Fitting a helical minibinder to the surface of PhoU

A protein surface that mixes greasy and charged side chains poses a chemical problem: a partner has to cover the hydrocarbon without stranding the charges away from water. The site here was such a surface, on the helices of the phosphate-specific transport system accessory protein PhoU from Gammaproteobacteria. The binder was a 64-residue chain with two helices joined by a loop. All structures and binding outcomes described here were computed, and none was measured.

Target sequence: MDSLNLNKHISGQFNAELESIRTQVMTMGGMVEQQLSDAITAMHNQDSDLAKRVIEGDKNVNMMEVAIDEACVRIIAKRQPTASDLRLVMVISKTIAELERIGDVADKICRTALEKFSSSISRCW

Starting binder: DDDDDDEEELRRREEALERMIERVKALEEDDFDDDEDVEELERAAEKLLPLVRDLYKLLYRALQ

Structure prediction before any mutation:
């Protein structure tokens, strides 16, 4: 009948691995969204403690990116992906790299804010 | 014809994702310099925040 149906059966394990990656992407995205939102709140409220927590939390974003990249590498290594599959993995990798850079932006914002908070309070000149 | 519509929708989602990535990169290059003051950083971050949500949701849909 259809070779397409056979291909779907062969790639069932691949679809399960993609579903796991989709879940991890949602988790990473939520972490980055929260980090950026917290950075904005820290700036708005001059909340040094929140800014420090954002800086510490950036490590979790970095760990998540590494985990997703490793999952992508495992799929490539184990599944003999088609060109279409490789394109998809590349889009995943590119997107999580941008999410990680946004996490870095939140970190940078908080570091800059802490410097400015200190200057505003301790230097009256 | 239905298959063509589904493939076109998937391709459209991938293209939207690429455009979003380019918008994020442009913001990162122009608005988050080391010399920016806090007010400029806050304004840039407020522009970026809604794009973050759209970015990972677009990727999630592209993986279907």

In the starting model, the binder's first helix ran past target Arg87, Lys94 and Glu98, its loop lay by Val105 and Lys108, and its second helix stretched from Met43 to Arg22. Each candidate carried one or more binder substitutions, chosen by a script, and was compared with the current lead, initially the starting design.

The short version for p.Ile21Val/p.Leu49Phe was that predicted binding was much worse. Binder Ile21 had rested against target Lys94 and Glu98, and Leu49 against Glu33, Leu36, Ser37 and Ile40. The candidate could not be placed reliably on the target. Shortening one side chain may have left a gap, or enlarging the other may have caused crowding, but the two effects could not be separated.

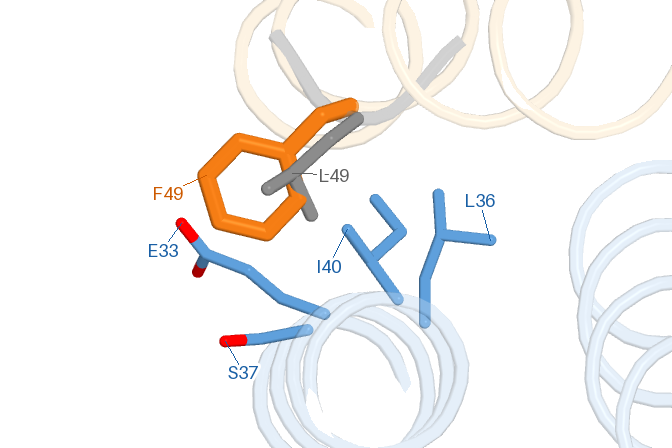
The p.Leu49Phe substitution near target Glu33, Leu36, Ser37 and Ile40, with the old side chain gray, the new one orange and target residues blue. Only one of the repeated predictions is pictured each time, with dashes for its possible hydrogen bonds; some don't hold up in repeat predictions, and the text doesn't count them.

The sequence containing p.Tyr60Trp was predicted to bind about as tightly as the lead, and was not kept. The tyrosine had touched target Arg22 and Met26, whereas tryptophan touched only Met26. The methionine contact may have been sufficient at this position.

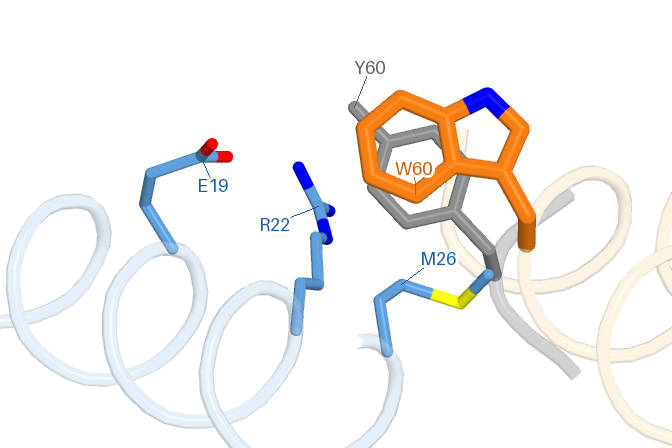
The p.Tyr60Trp substitution beside target Glu19, Arg22 and Met26.

Next came p.Glu14Met/p.Leu59Ile/p.Tyr60Met, expected to be a far poorer binder. No trustworthy complex emerged. The substitutions removed binder Glu14's salt bridge to target Arg87, replaced the ring at 60, and altered Leu59, which had nestled among target Val25, Ile92 and Thr95. Isoleucine branches closer to the backbone than leucine and may have fitted badly, although any of the three could have been responsible.

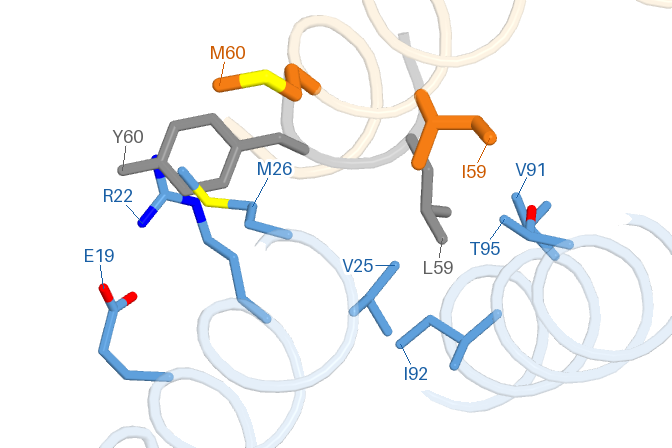
The p.Leu59Ile/p.Tyr60Met substitutions with target Arg22, Val25, Met26, Ile92 and Thr95 among the surrounding residues.

Applied to the current lead, p.Leu55Gln strongly disfavored binding in the prediction. Binder Leu55 had lain against target Thr95, Glu98 and Leu99, and with glutamine there the model found no convincing arrangement. This was a lone substitution, so the position clearly mattered. An amide needs hydrogen-bond partners, and presumably found too few in a space suited to leucine.

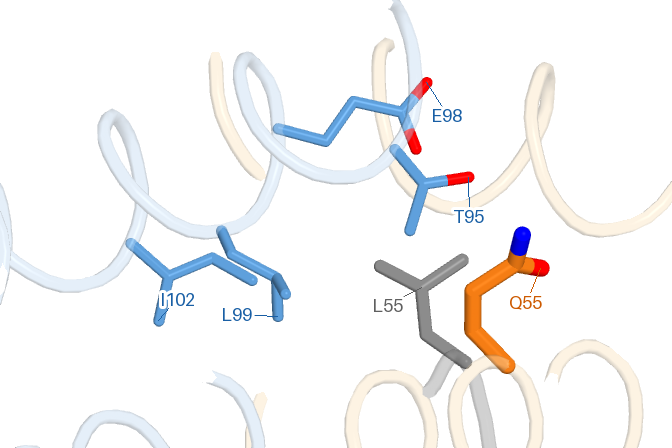
The p.Leu55Gln substitution facing target Thr95, Glu98, Leu99 and Ile102.

Introducing p.Glu18Lys/p.Leu48Ile/p.Gln64Asp gave a large decline in predicted binding. Binder Glu18 had formed a salt bridge with target Lys94, while Lys18 made no lasting contact. Ile48 kept target Leu36 but lost Ile102, and residue 64 only grazed Arg22 in either form. The binder's Ile21 also lost Lys94, and its Phe32 lost Ile109. Charge repulsion and poorer packing were both plausible causes.

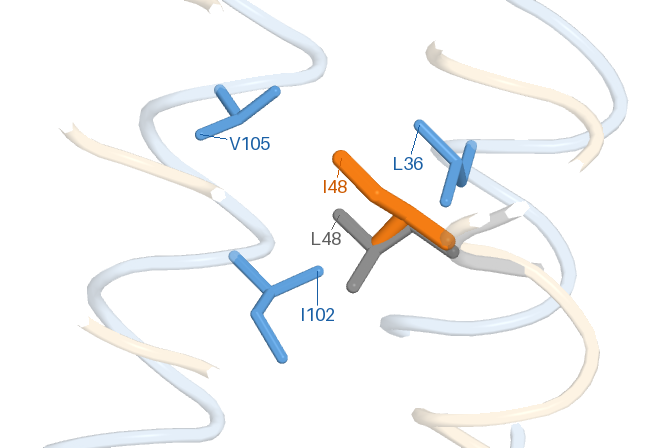
The p.Leu48Ile substitution near target Leu36, Ile102 and Val105.

For the binder carrying p.Ile21Tyr/p.Glu46Trp/p.Leu59Asp, modelled association was heavily disfavored relative to the lead. With no dependable placement, only the old contacts offered clues. Large rings replaced Ile21, by target Lys94 and Glu98, and Glu46, by target Ile40. Aspartate at 59 would have brought a charge against target Val25 and Ile92, which is usually costly, but its share of the loss was unknown.

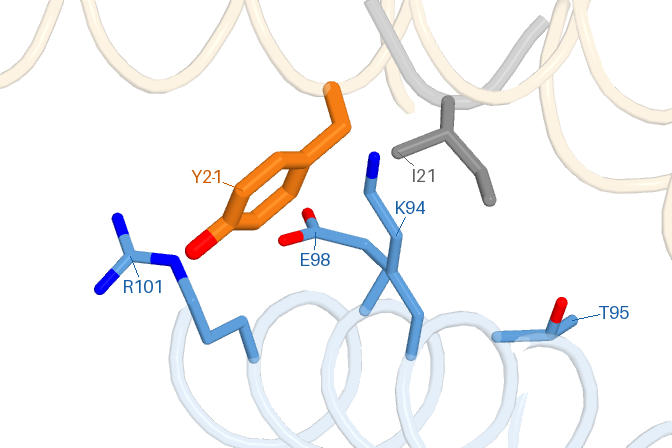
The p.Ile21Tyr substitution, with the variant laid onto the earlier design's pose, beside target Lys94, Thr95, Glu98 and Arg101.

For p.Leu10Gln, the verdict was better predicted binding, and this candidate became the lead. Binder Leu10 had made no consistent contact, and glutamine merely brushed target Leu88. Elsewhere, binder Leu17 gained target Val91 and Tyr56 gained Gly30. A polar residue may have suited this peripheral position better, but its own contacts did not explain the gain.

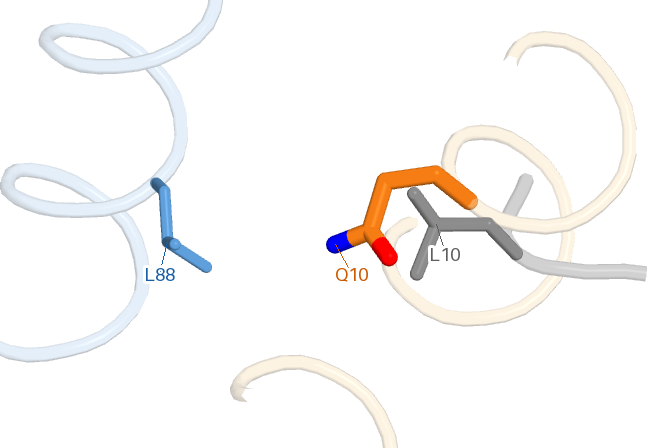
The p.Leu10Gln substitution near target Leu88.

The sequence with p.Arg53Ser was expected to bind with essentially unchanged tightness, so the lead stood. Binder Arg53 had leaned on target Glu33 and formed a salt bridge with it, while serine scarcely reached it. Binder Tyr60 picked up a hydrogen bond to target Arg22. Either that compensated, or the salt bridge had been worth little, as is common for ion pairs exposed to water.

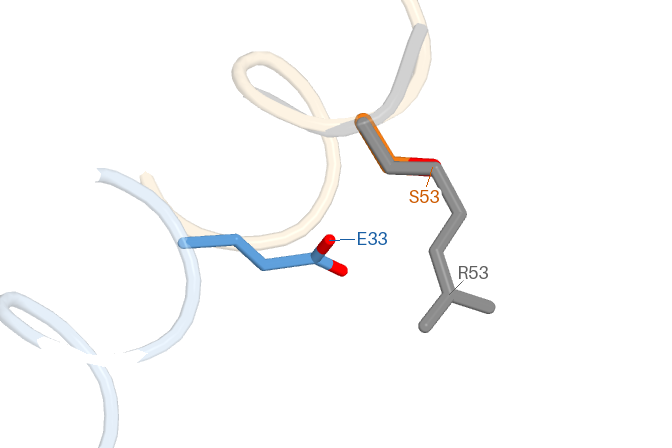
The p.Arg53Ser substitution opposite target Glu33.

The candidate p.Phe32Trp was predicted to be a worse binder. From the binder's loop, Phe32 had covered target Val105 and Ile109 and made a backbone hydrogen bond to Lys108. Tryptophan retained only Val105, and binder Leu48 and Leu49 lost target Leu36 and Ile40, respectively. The larger ring apparently sat less well and disturbed the neighboring helix.

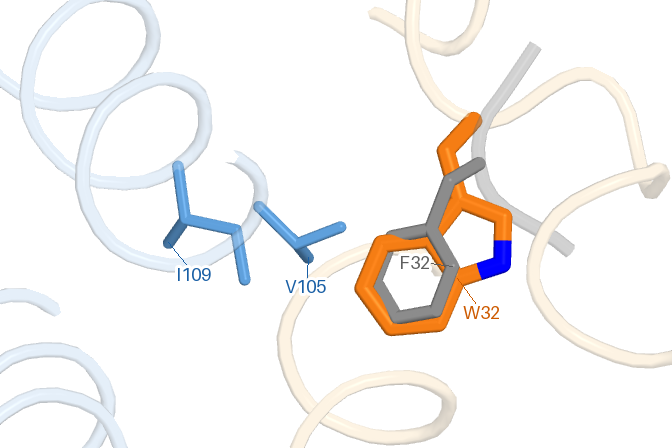
The p.Phe32Trp substitution by target Val105 and Ile109.

On the current lead, p.Ala62Leu was neutral for predicted binding and was set aside. Alanine had only skimmed target Leu88, whereas leucine engaged both Leu88 and Val91. However, binder Arg53 no longer lay against target Glu33, and Tyr56 lost Gly30. The added hydrophobic contact may have been offset by those losses.

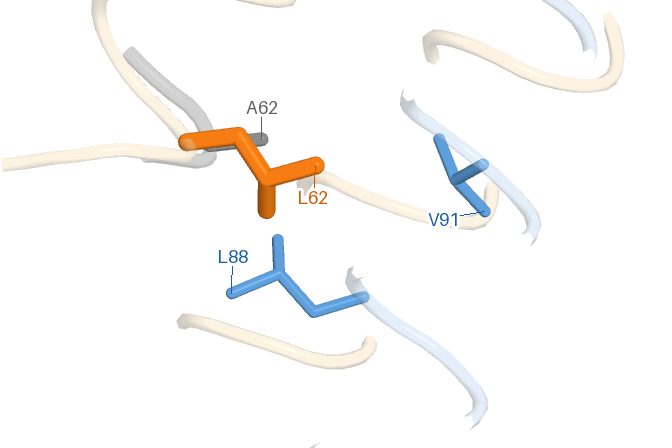
The p.Ala62Leu substitution alongside target Leu88 and Val91.

Putting in p.Leu17His produced a decline in computed binding. Histidine preserved the leucine's contact with target Val91 and added Thr95, including a hydrogen bond, while binder Tyr56 lost target Gly30. One reading was that the new bond did not repay the cost of taking a polar ring out of water and setting it against valine.

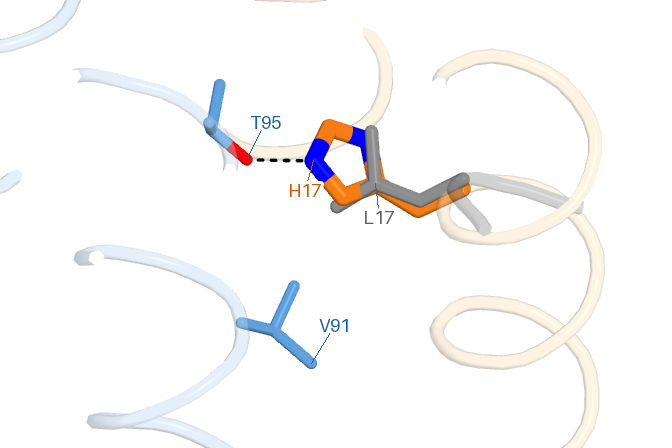
The p.Leu17His substitution next to target Val91 and Thr95.

With p.Ala45Phe, association was predicted to be far less favorable than for the lead. Binder Ala45 had sat against target Ile40, and the phenylalanine version yielded no credible complex. Most likely the helices approached so closely here that there was room for a methyl group but not for a ring.

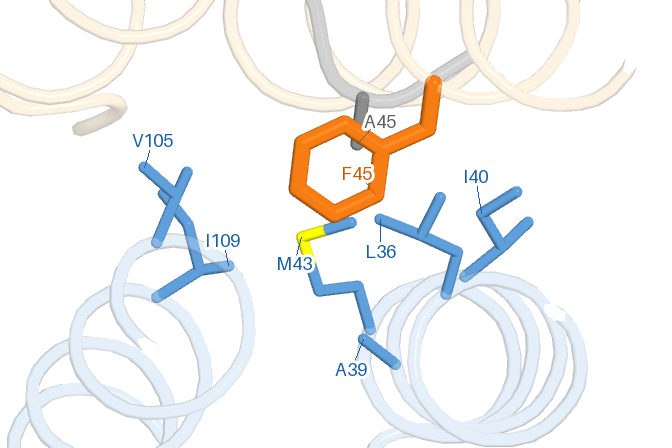
The p.Ala45Phe substitution amid target Leu36, Ala39, Ile40, Met43, Val105 and Ile109.

In brief, p.Glu14Asp/p.Glu28Ile was predicted to improve binding, and both substitutions were carried forward. Binder Glu28 had touched target Arg101 but sat close to the like charge of Glu98. Isoleucine removed that conflict and contacted Arg101, Ile102 and Val105. Asp14 lost the salt bridge to target Arg87 but stayed against it and reached Val91. Binder Lys25 gained a backbone hydrogen bond to target Glu98, while Leu17 lost Val91. Position 28 offered the readier explanation, though it was not tested alone.

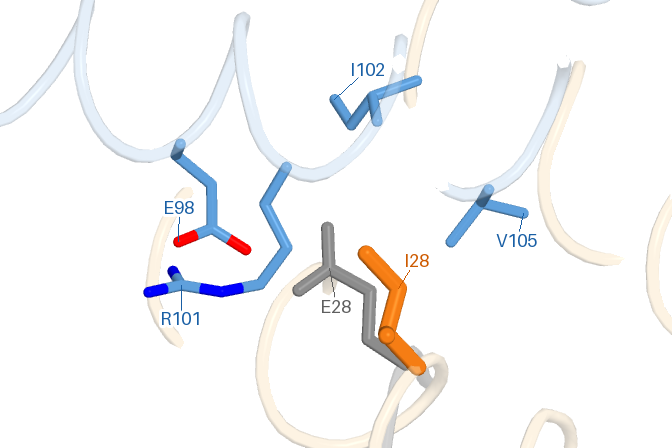
The p.Glu28Ile substitution near target Glu98, Arg101, Ile102 and Val105.

The sequence containing p.Val24Phe/p.Asp33Tyr/p.Tyr56Phe bound much more loosely in the prediction. Phe24 kept target Ile102 but lost Glu98, and Tyr33 gave up the aspartate's backbone hydrogen bond to Lys108. Binder Tyr56 had spread over target Met26, Gly29 and Gly30, whereas phenylalanine touched Gly29 and Leu99. The backbone hydrogen bonds involving binder Lys25 and Phe32 also vanished. The losses were too dispersed to assign to one substitution.

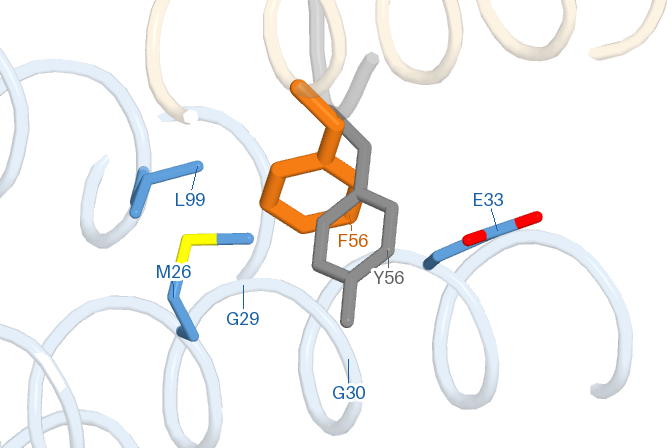
The p.Tyr56Phe substitution with target Met26, Gly29, Gly30, Glu33 and Leu99.

The combination p.Asp14Glu/p.Glu18Leu/p.Val52Leu was expected to be a better binder, and it took over as the lead. The restored Glu14 touched target Arg87 and Val91, as aspartate had. Leu18 traded the salt bridge to target Lys94 for packing against that lysine and Val91, and binder Leu17 regained Val91. Leu52 added target Val32 to the valine's contacts with Glu33, Leu36 and Ile102. Fuller hydrophobic coverage on both helices was a plausible cause, with the individual contributions unresolved.

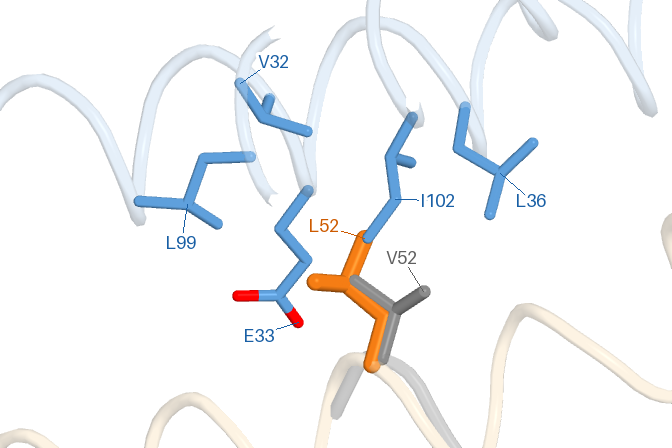
The p.Val52Leu substitution among target Val32, Glu33, Leu36, Leu99 and Ile102.

Added to this lead, p.Glu29Asp left predicted binding about where it was, and was not retained. Binder Glu29 had no stable partner, while aspartate formed a salt bridge with target Arg101. Binder Glu36 also paired with target Lys108, but Leu63 lost its backbone hydrogen bond to Arg22. Extra ion pairs at the edge seemed to bring little net benefit.

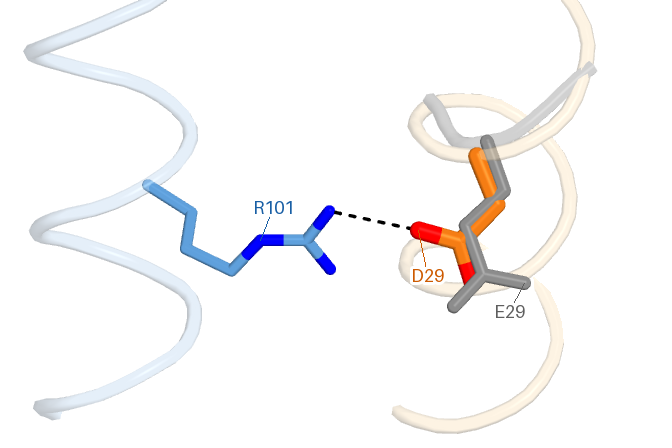
The p.Glu29Asp substitution near target Arg101.

Introducing p.Phe32Tyr/p.Glu46Tyr brought a drop in modelled binding. Tyr32 lost the phenylalanine's contacts with target Val105, Ile109 and Lys108, and only grazed Asp104. Tyr46 settled against target Ile40, which glutamate had hardly reached, and binder Leu48 gained Val105, but Val24, Lys25 and Leu49 each lost a contact. Given the earlier tryptophan result, position 32 was the likelier cause, perhaps because its hydrophobic patch could not accommodate a hydroxyl.

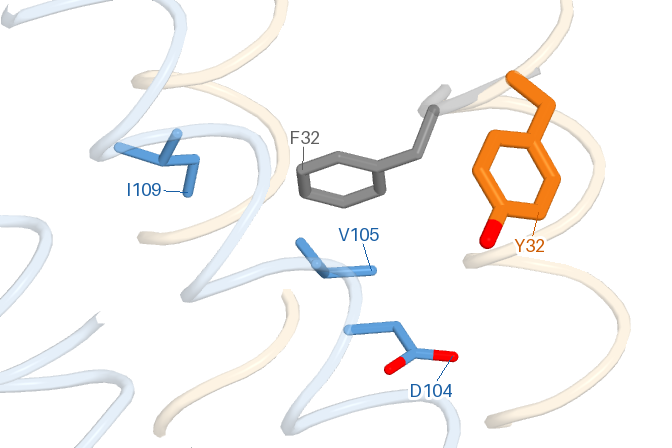
The p.Phe32Tyr substitution beside target Asp104, Val105 and Ile109.

For the binder carrying p.Lys25Ser/p.Tyr60Arg, predicted association was on par with the lead, which stayed in place. Ser25 kept the backbone hydrogen bond to target Glu98 and exchanged the lysine's packing there for a hydrogen bond to Arg101. Arg60 lay against target Met26, as tyrosine had, and binder Glu36 formed a salt bridge with Lys108. Both positions appeared tolerant, though opposing effects could have cancelled.

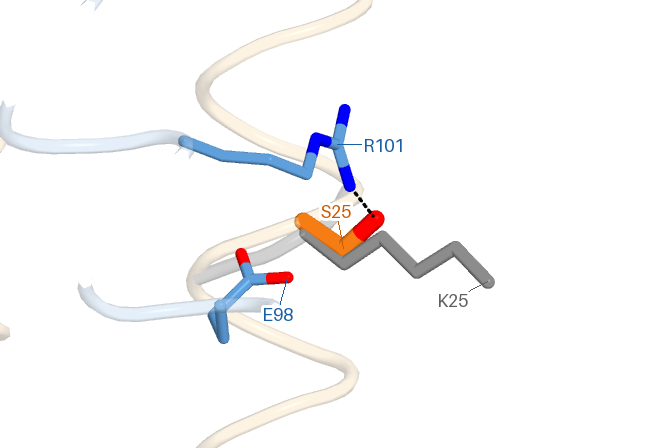
The p.Lys25Ser substitution by target Glu98 and Arg101.

The best design overall was the lead established by p.Asp14Glu/p.Glu18Leu/p.Val52Leu. Since position 14 had returned to glutamate, it differed from the start by p.Leu10Gln/p.Glu18Leu/p.Glu28Ile/p.Val52Leu. It was predicted to bind far better than the starting design, and its interface was modelled with confidence.

Final binder: DDDDDDEEEQRRREEALLRMIERVKALIEDDFDDDEDVEELERAAEKLLPLLRDLYKLLYRALQ

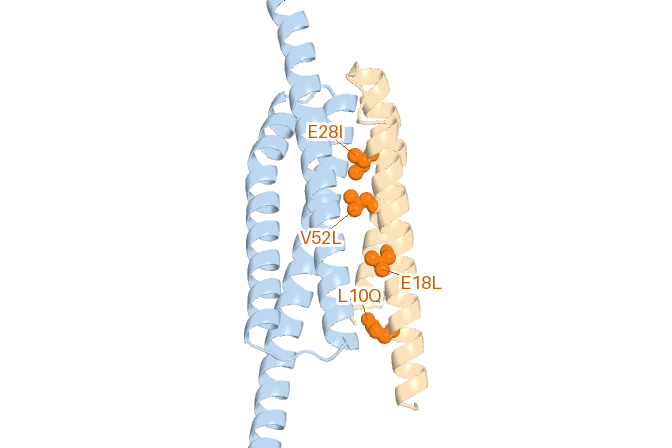
The whole final complex, with the target pale blue, the binder pale orange and side chains that differ from the start shown as orange spheres.

Taken together, the predictions favored a well-fitted hydrophobic face. On the binder's second helix, that meant a small residue at 45 against target Ile40, and leucines at 48, 49 and 52 around Leu36. It also meant leucine at 55, originally facing target Thr95 and Leu99, with Tyr56 over Gly29 and Gly30, and Leu59 and Leu63 by Val25 and Met26. On the first helix, the favored design placed Leu17 and Leu18 against target Val91, Ile21 against Thr95 and Glu98, Val24 against Ile102 and Ile28 against Val105. The loop did best with phenylalanine at 32, covering target Val105 and Ile109. Single substitutions supported the preferences at 17, 32, 45 and 55, while the others rested on grouped changes and modelled contacts.

The predictions argued against polar replacements at binder positions 17 and 55, a bulky ring at 45 and a larger ring at 32, and more tentatively against an acid at 28 beside target Glu98. They favored glutamine over leucine at peripheral position 10 and allowed some variety at 25, 29, 53, 60 and 62. Gaining or losing salt bridges at the rim made little predicted difference, so the close fit of the nonpolar side chains appeared to deserve first attention.